The target was an Initiator Rep protein domain-containing protein from Acinetobacter, and the sequence used may cover just one domain of it. The binder was a 125-residue nanobody (VHH), numbered sequentially rather than by an antibody scheme.

Target sequence: MHSFSVKELDQLIENDLKEKKKSSKLLIGYKLFNDLMNDPKFYAEVTDSALSATKRKYKNLKIKITTDKYQLHFE

Starting nanobody: QVQLQESGGGLVQAGGSLRLSCAASGRGSNFVNMGWFRQAPGKEREFVAAISWSGSTIKYVDSVKGRFTISRDNSKNTVYLEMNSLKPEDTAVYYCGANHRVTDEIYRQSVYDYWGQGTQVTVSS

The two are predicted to dock like this:
Amino acid sequence: MHSFSVKELDQLIENDLKEKKKSSKLLIGYKLFNDLMNDPKFYAEVTDSALSATKRKYKNLKIKITTDKYQLHFE
Amino acid sequence: QVQLQESGGGLVQAGGSLRLSCAASGRGSNFVNMGWFRQAPGKEREFVAAISWSGSTIKYVDSVKGRFTISRDNSKNTVYLEMNSLKPEDTAVYYCGANHRVTDEIYRQSVYDYWGQGTQVTVSS
């Protein structure tokens, strides 16, 4: 069961913003990224922010798509 | 460096209660899943309880259901295990585990990449 919502992602991001050491990147496994792109808000923000395939952002975090299918890690 | 530090273990009489804490600190301590495992002398480490970030997935081993409660405080990057109605068979070293991946299989030891040093729980009859 890999049901993970953009709402849950937003909650994780909100918690990360409270940390003293701010993250600049969000590592997202390629299957999880594909699942998140089904959400219209996530899709729109990621596509609107894209300067290139390697410069996508969500909530001011640079997205790095990784080969660990369901990774979700702040850097 | 990520660190997981368990605390709250000790010696307690059967029927008693303890509350374990596991605080995550360091860069990258916003873990997706956190959980508790335990190891008694001469036995393999076994799953006790685990919880996802939002609490939407919570799992317990059958032998602790109704007695133990897992919770987390994400603002403190801390997971708790409230242990009630303790029995001598609960005696073990309790380890905190954590990961950075979305999975339903949070009961599996193999999905956890980060571990604490453990805290001893001893339940006397």

The target site combined a helical face (E8, Q11, L12, N15, D16, L32), a C-terminal strand (L72, H73, F74) and nearby loops (M1, H2, F4, E19, D68, Y70, Q71). Each design was made by substitution in the current lead, initially the starting nanobody, and compared with it. All structures and outcomes here were computed, and none came from an experiment.

## Design 1

H100->V/D104->L, both in CDR3, decreased predicted affinity. H100 had paired backbone to backbone with target L72, and had hydrogen-bonded to and packed against target H73. D104 had hydrogen-bonded to the backbone of target M1. Neither aliphatic replacement offers side-chain hydrogen bonds, which may have mattered, but the variant could not be placed reliably.

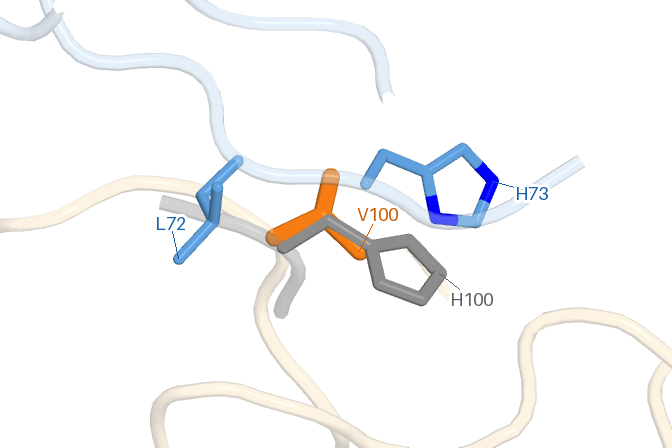
H100->V beside target L72 and H73, with the old side chain gray, the new one orange and target residues blue. Throughout, dashed lines are the polar contacts of just the one model drawn; only those that persist from model to model count as bonds in the text.

## Design 2

With W53->Y/D104->Y, predicted binding was weaker. In CDR2, Y53 kept the tryptophan's packing on target Q11, L12 and N15 and added a hydrogen bond to the Q11 backbone. Y104 gave up target M1 to rest against target H2. Binder H100 lost its bond to target H73, and binder N30 switched from target D16 to the L12 backbone. Either substitution could have been responsible.

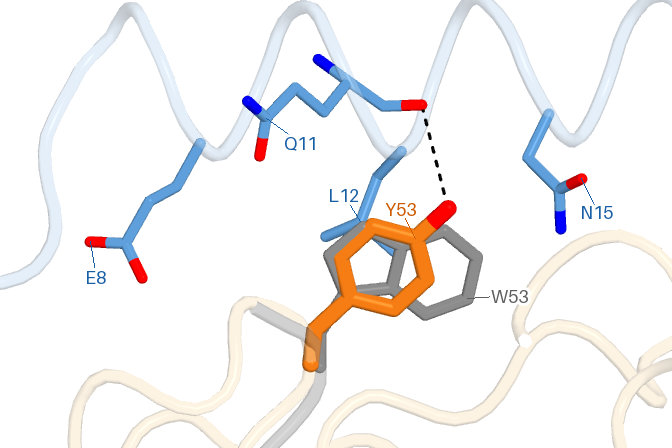
W53->Y with target E8, Q11, L12 and N15.

## Design 3

G28->A in CDR1 left predicted affinity essentially unchanged. Glycine and alanine both only grazed target H73 and F74, so the added methyl group apparently had little to grip or obstruct. G28 was retained.

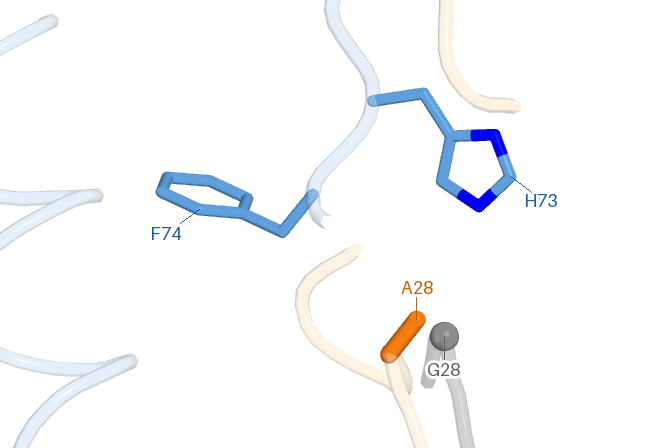
G28->A near target H73 and F74.

## Design 4

N30->H/S56->N/R101->E/T103->R scored far below the current lead. Binder N30 had hydrogen-bonded to target N15 and D16, and R101 had formed a salt bridge with target D68, while S56 and T103 had little or no contact. Glutamate at 101 would face a like charge, a plausible penalty, but four changes and an uncertain pose left the cause open.

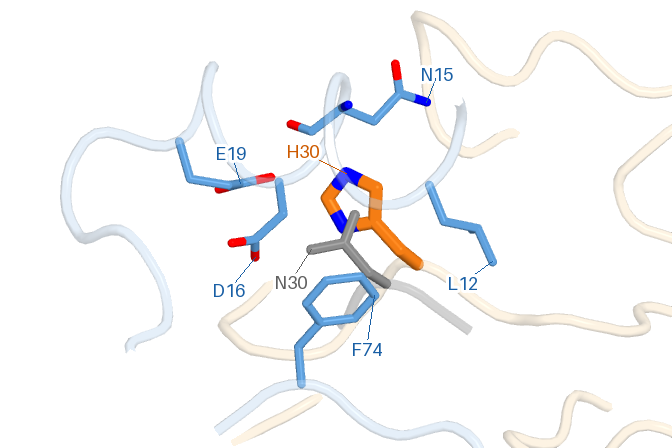
N30->H among target L12, N15, D16, E19 and F74.

## Design 5

The predicted effect of V32->L/S54->G/R101->Y/R108->S was negative. In CDR1, L32 extended the valine's packing on target L72 to F4 and L12. However, G54 lost the serine's hydrogen bond to target E8, and Y101 traded the salt bridge for packing on target D68 and Q71. Framework N77 lost its bond to target N15, and binder position 108 stayed out of contact. The polar losses may have outweighed the extra packing.

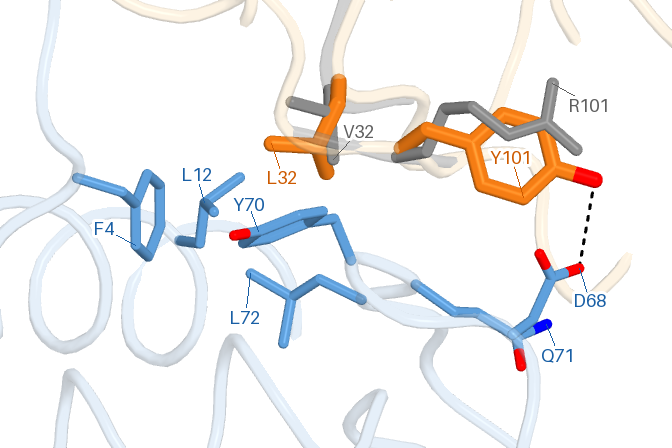
R101->Y and V32->L with target F4, L12, D68, Y70, Q71 and L72.

## Design 6

W53->F/T103->Q increased predicted affinity and became the current lead. F53 covered the same target residues as tryptophan (Q11, L12, N15), and CDR3 position 103 made no lasting contact in either form. Binder R101 gained packing on target D68 and Y70, while N30 exchanged its bond to target D16 for one to the L12 backbone. The smaller ring may have let the loops settle, though neither substitution was tested alone.

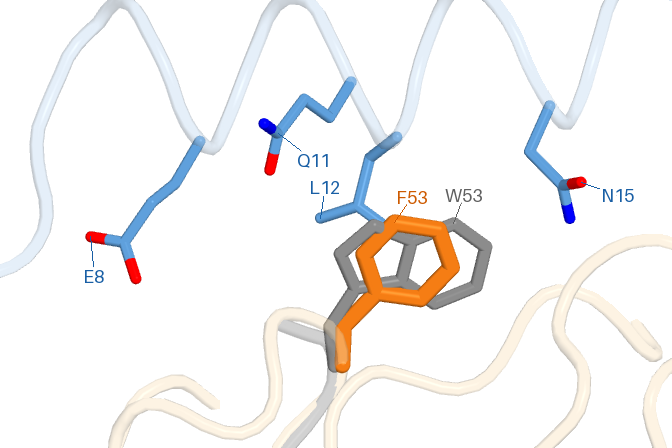
W53->F against target E8, Q11, L12 and N15.

## Design 7

V102->W in CDR3 made the nanobody less likely to bind, by the model. Valine had nestled among target F4, L32 and L72. Tryptophan kept the backbone hydrogen bond with target Y70 and still touched F4, but lost both leucines and lay against target E8. The indole was probably too large for this hydrophobic pocket.

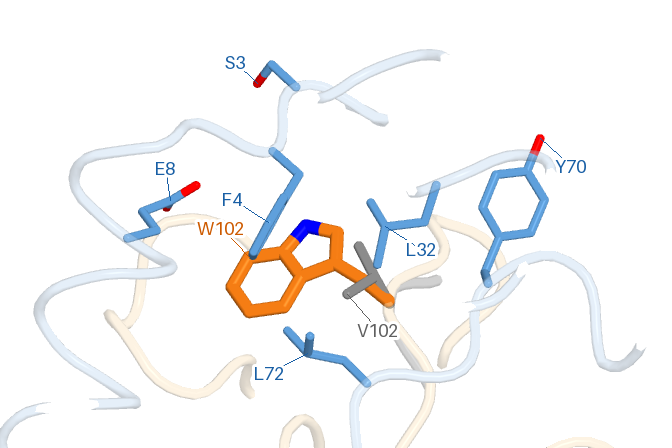
V102->W with target S3, F4, E8, L32, Y70 and L72.

## Design 8

N30->S in CDR1 scored above the current lead and replaced it. Asparagine had hydrogen-bonded to target N15 and the L12 backbone while packing on L12, D16 and F74. Serine hydrogen-bonded to target D16 and kept the packing on D16 and F74, although binder N77 lost its bond to target E19. A short hydroxyl side chain seemed to suit the space beside this carboxylate, even with fewer contacts.

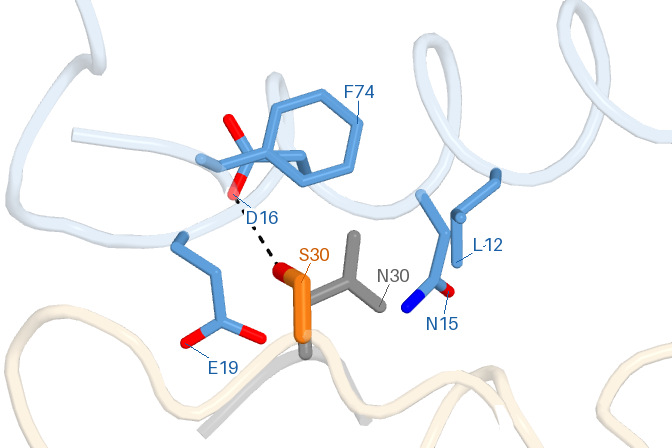
N30->S among target L12, N15, D16, E19 and F74.

## Design 9

T57->V in CDR2 had a roughly neutral predicted effect. Threonine had made no persistent contact, whereas the similarly shaped valine packed on target H2. That contact with the target's N-terminal loop evidently added little, and T57 stayed.

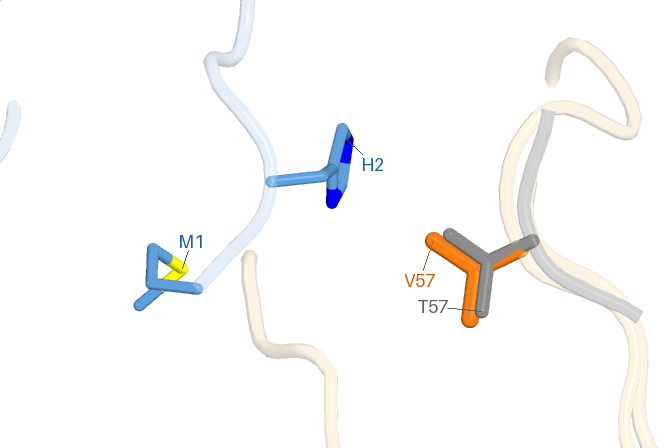
T57->V near target M1 and H2.

## Design 10

Predicted affinity fell sharply with S29->E/V102->P/D104->R/Y114->L. Binder V102 had filled the hydrophobic pocket and paired with the backbone of target Y70, and D104 had bonded to target M1. S29 and Y114 had been peripheral at most. Proline lacks a backbone NH and could have disrupted the pairing, but no dependable pose emerged to support this.

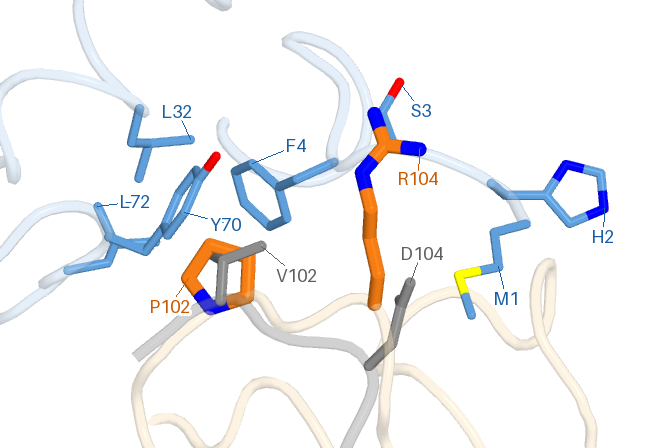
V102->P and D104->R with target M1, H2, S3, F4, L32, Y70 and L72.

## Design 11

F53->L weakened predicted binding. Phenylalanine had lain across target Q11, L12 and N15, whereas leucine packed on F4 and L12. The branched side chain thus left the helix's polar residues for a more hydrophobic spot, a shift that may have suited CDR2 less well.

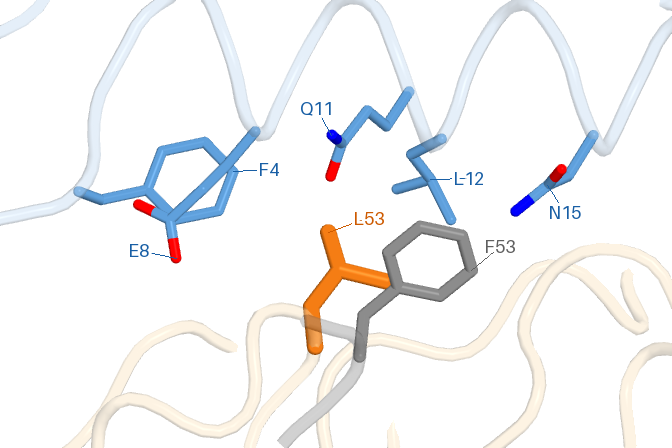
F53->L with target F4, E8, Q11, L12 and N15.

## Design 12

H100->E/R101->L was much less likely to bind, by the model. Binder H100 had paired with target L72 and packed on H73, while R101 had packed on target Y70 and formed the salt bridge with D68. The substitutions removed a positive charge and added a negative one near that aspartate. This was probably unfavorable, although the variant's placement was too uncertain to interpret.

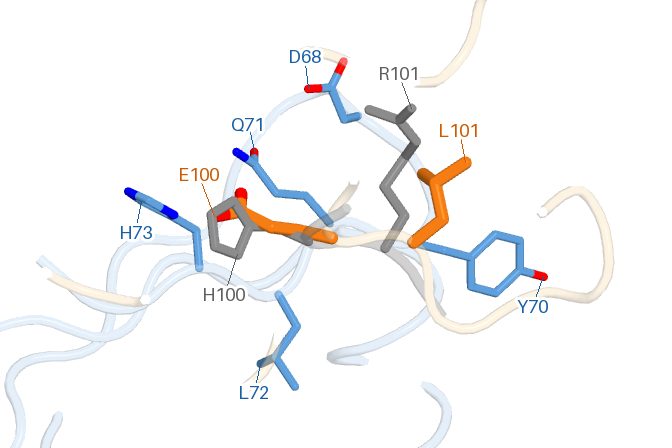
H100->E and R101->L beside target D68, Y70, Q71, L72 and H73.

## Design 13

S30->R had a strongly negative predicted effect. Arginine lost the serine's contacts with target D16 and F74, instead packing on target N15 and E19 and forming a salt bridge with E19. The long side chain probably could not fit where serine had, and the new charge pair did not compensate.

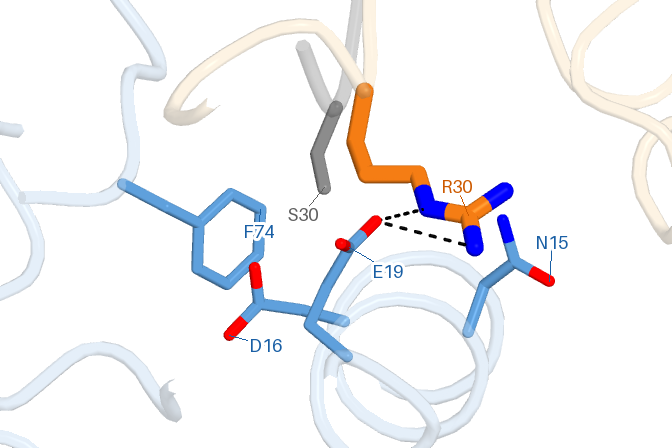
S30->R with target N15, D16, E19 and F74.

## Design 14

G26->R/D104->S scored below the current lead. CDR1 position 26 lost a faint contact with target K21, and S104 lost the aspartate's bond to target M1. Binder S30 left target D16 and F74 to hydrogen-bond with N15, while binder S29 bonded to the F74 backbone. This rearrangement of CDR1 may have been costly, but the two substitutions could not be separated.

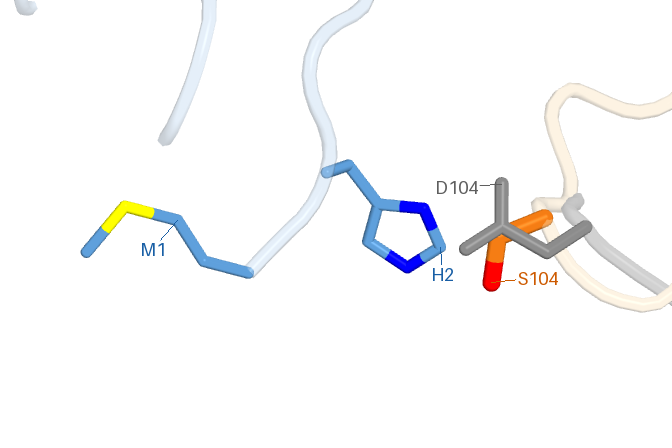
D104->S near target M1 and H2.

## Design 15

Predicted affinity decreased with S29->T/S54->L/T57->S/D104->S. T29 gained hydrogen bonds to target E19, and binder position 57 remained out of contact. L54 packed on target E8 and Q11 but could not reproduce the serine's bond to E8. S104 merely packed on target M1, and framework N74 lost its backbone bond to target N15. As in design 5, losing the hydroxyl at 54 accompanied a decline without being its proven cause.

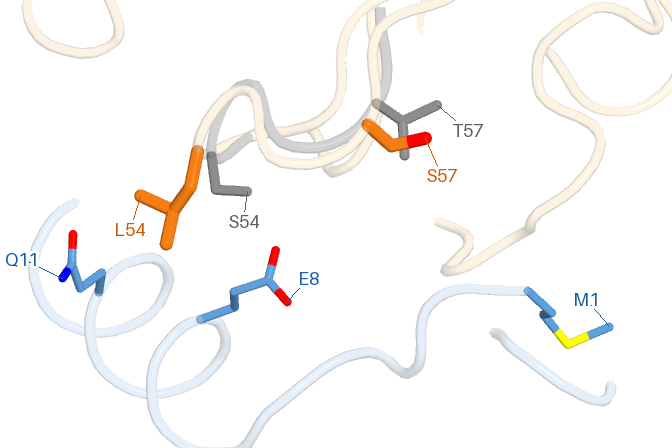
S54->L and T57->S with target M1, E8 and Q11.

## Design 16

With F53->M/Q103->T/V111->L/D113->S, predicted binding was stronger, and this became the current lead. M53 only brushed target L12 and N15, and the three CDR3 positions made no stable contact before or after. Binder S54 gained packing on target L12, and N77 regained its bond to target E19. Binder N74 exchanged its backbone bond to target N15 for packing, and R101 lost contact with target Y70. These mixed changes did not clearly explain the gain.

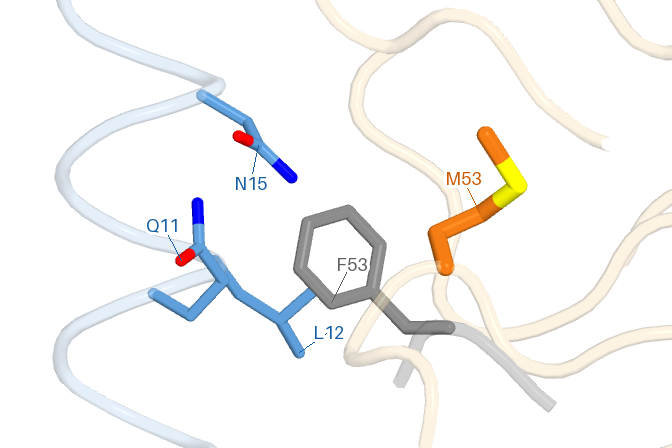
F53->M beside target Q11, L12 and N15.

## Design 17

S29->N/V32->F/M53->S/V102->M brought a large decrease in predicted affinity. Binder S29 and M53 had made only light contacts, but V32 and V102 had both packed on target L72, with V102 also touching F4 and L32. Enlarging both valines might have crowded this patch, although the model found no convincing binding mode.

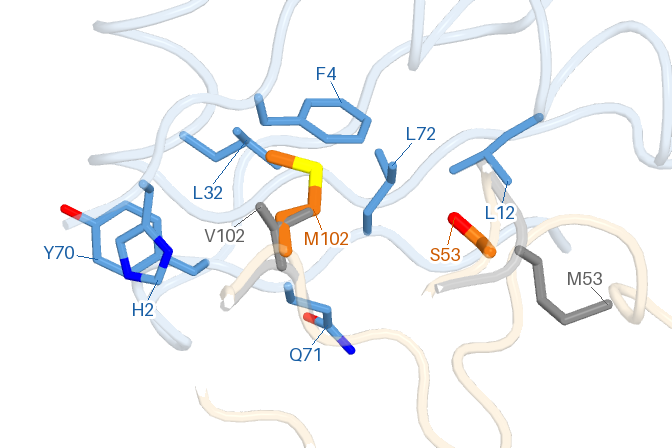
V102->M and M53->S laid onto the earlier design's pose, with target H2, F4, L12, L32, Y70, Q71 and L72.

## Design 18

S30->N, restoring the starting residue, scored below the current lead. Asparagine kept the hydrogen bond to target D16 and the packing on D16 and F74, and added a bond to the target L12 backbone. The contacts therefore did not explain the decline, but it agreed with design 8 in favoring the smaller serine.

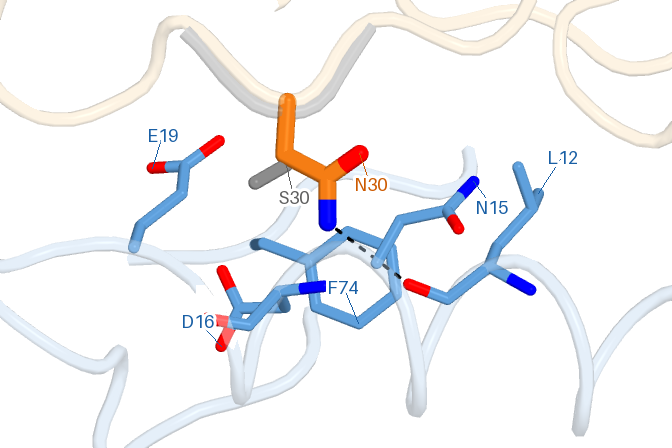
S30->N among target L12, N15, D16, E19 and F74.

## Final design and target preferences

Design 16 was the best overall. It scored far above the starting nanobody and had a confidently predicted interface. Its net substitutions were N30->S/W53->M/V111->L/D113->S, since position 103 had returned to threonine.

Final sequence: QVQLQESGGGLVQAGGSLRLSCAASGRGSSFVNMGWFRQAPGKEREFVAAISMSGSTIKYVDSVKGRFTISRDNSKNTVYLEMNSLKPEDTAVYYCGANHRVTDEIYRQSLYSYWGQGTQVTVSS

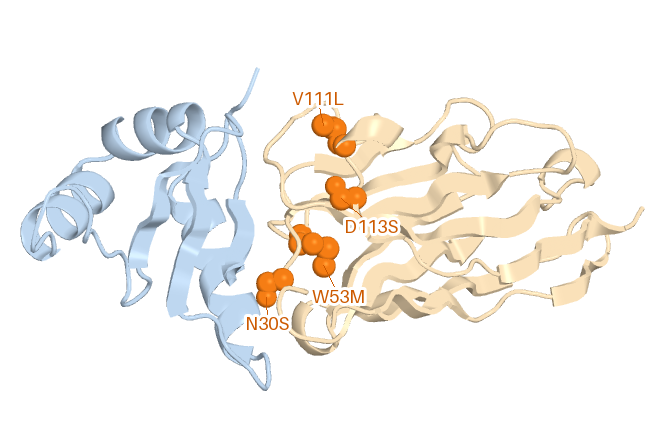
The final complex, with the target pale blue, the binder pale orange and side chains that differ from the start shown as orange spheres.

The predictions favored a CDR3 that lay along the target's C-terminal segment, with the backbones of binder H100 and V102 paired to target L72 and Y70. Position 102 suited a compact hydrophobic side chain among target F4, L32 and L72, with binder V32 also packing on L72. Binder H100 bonded to target H73, and R101 supplied a positive charge for target D68. Every design replacing H100, R101 or D104 scored lower, though always alongside other changes.

On the acidic helix, the predictions favored small hydrogen-bond donors. Serine at binder position 30, facing target D16 and F74, had the clearest support. Binder S54 and S56 bonded to target E8, while framework N74 and N77 met target N15 and E19. Position 53 accommodated phenylalanine or methionine in improved designs, but leucine scored below phenylalanine.

The clearest things to avoid were long or bulky side chains at binder positions 30 and 102. Acidic residues near target D68 also looked unfavorable, on less direct evidence. Extra contacts alone were a poor guide, and the predictions favored keeping the small side chains that already fitted.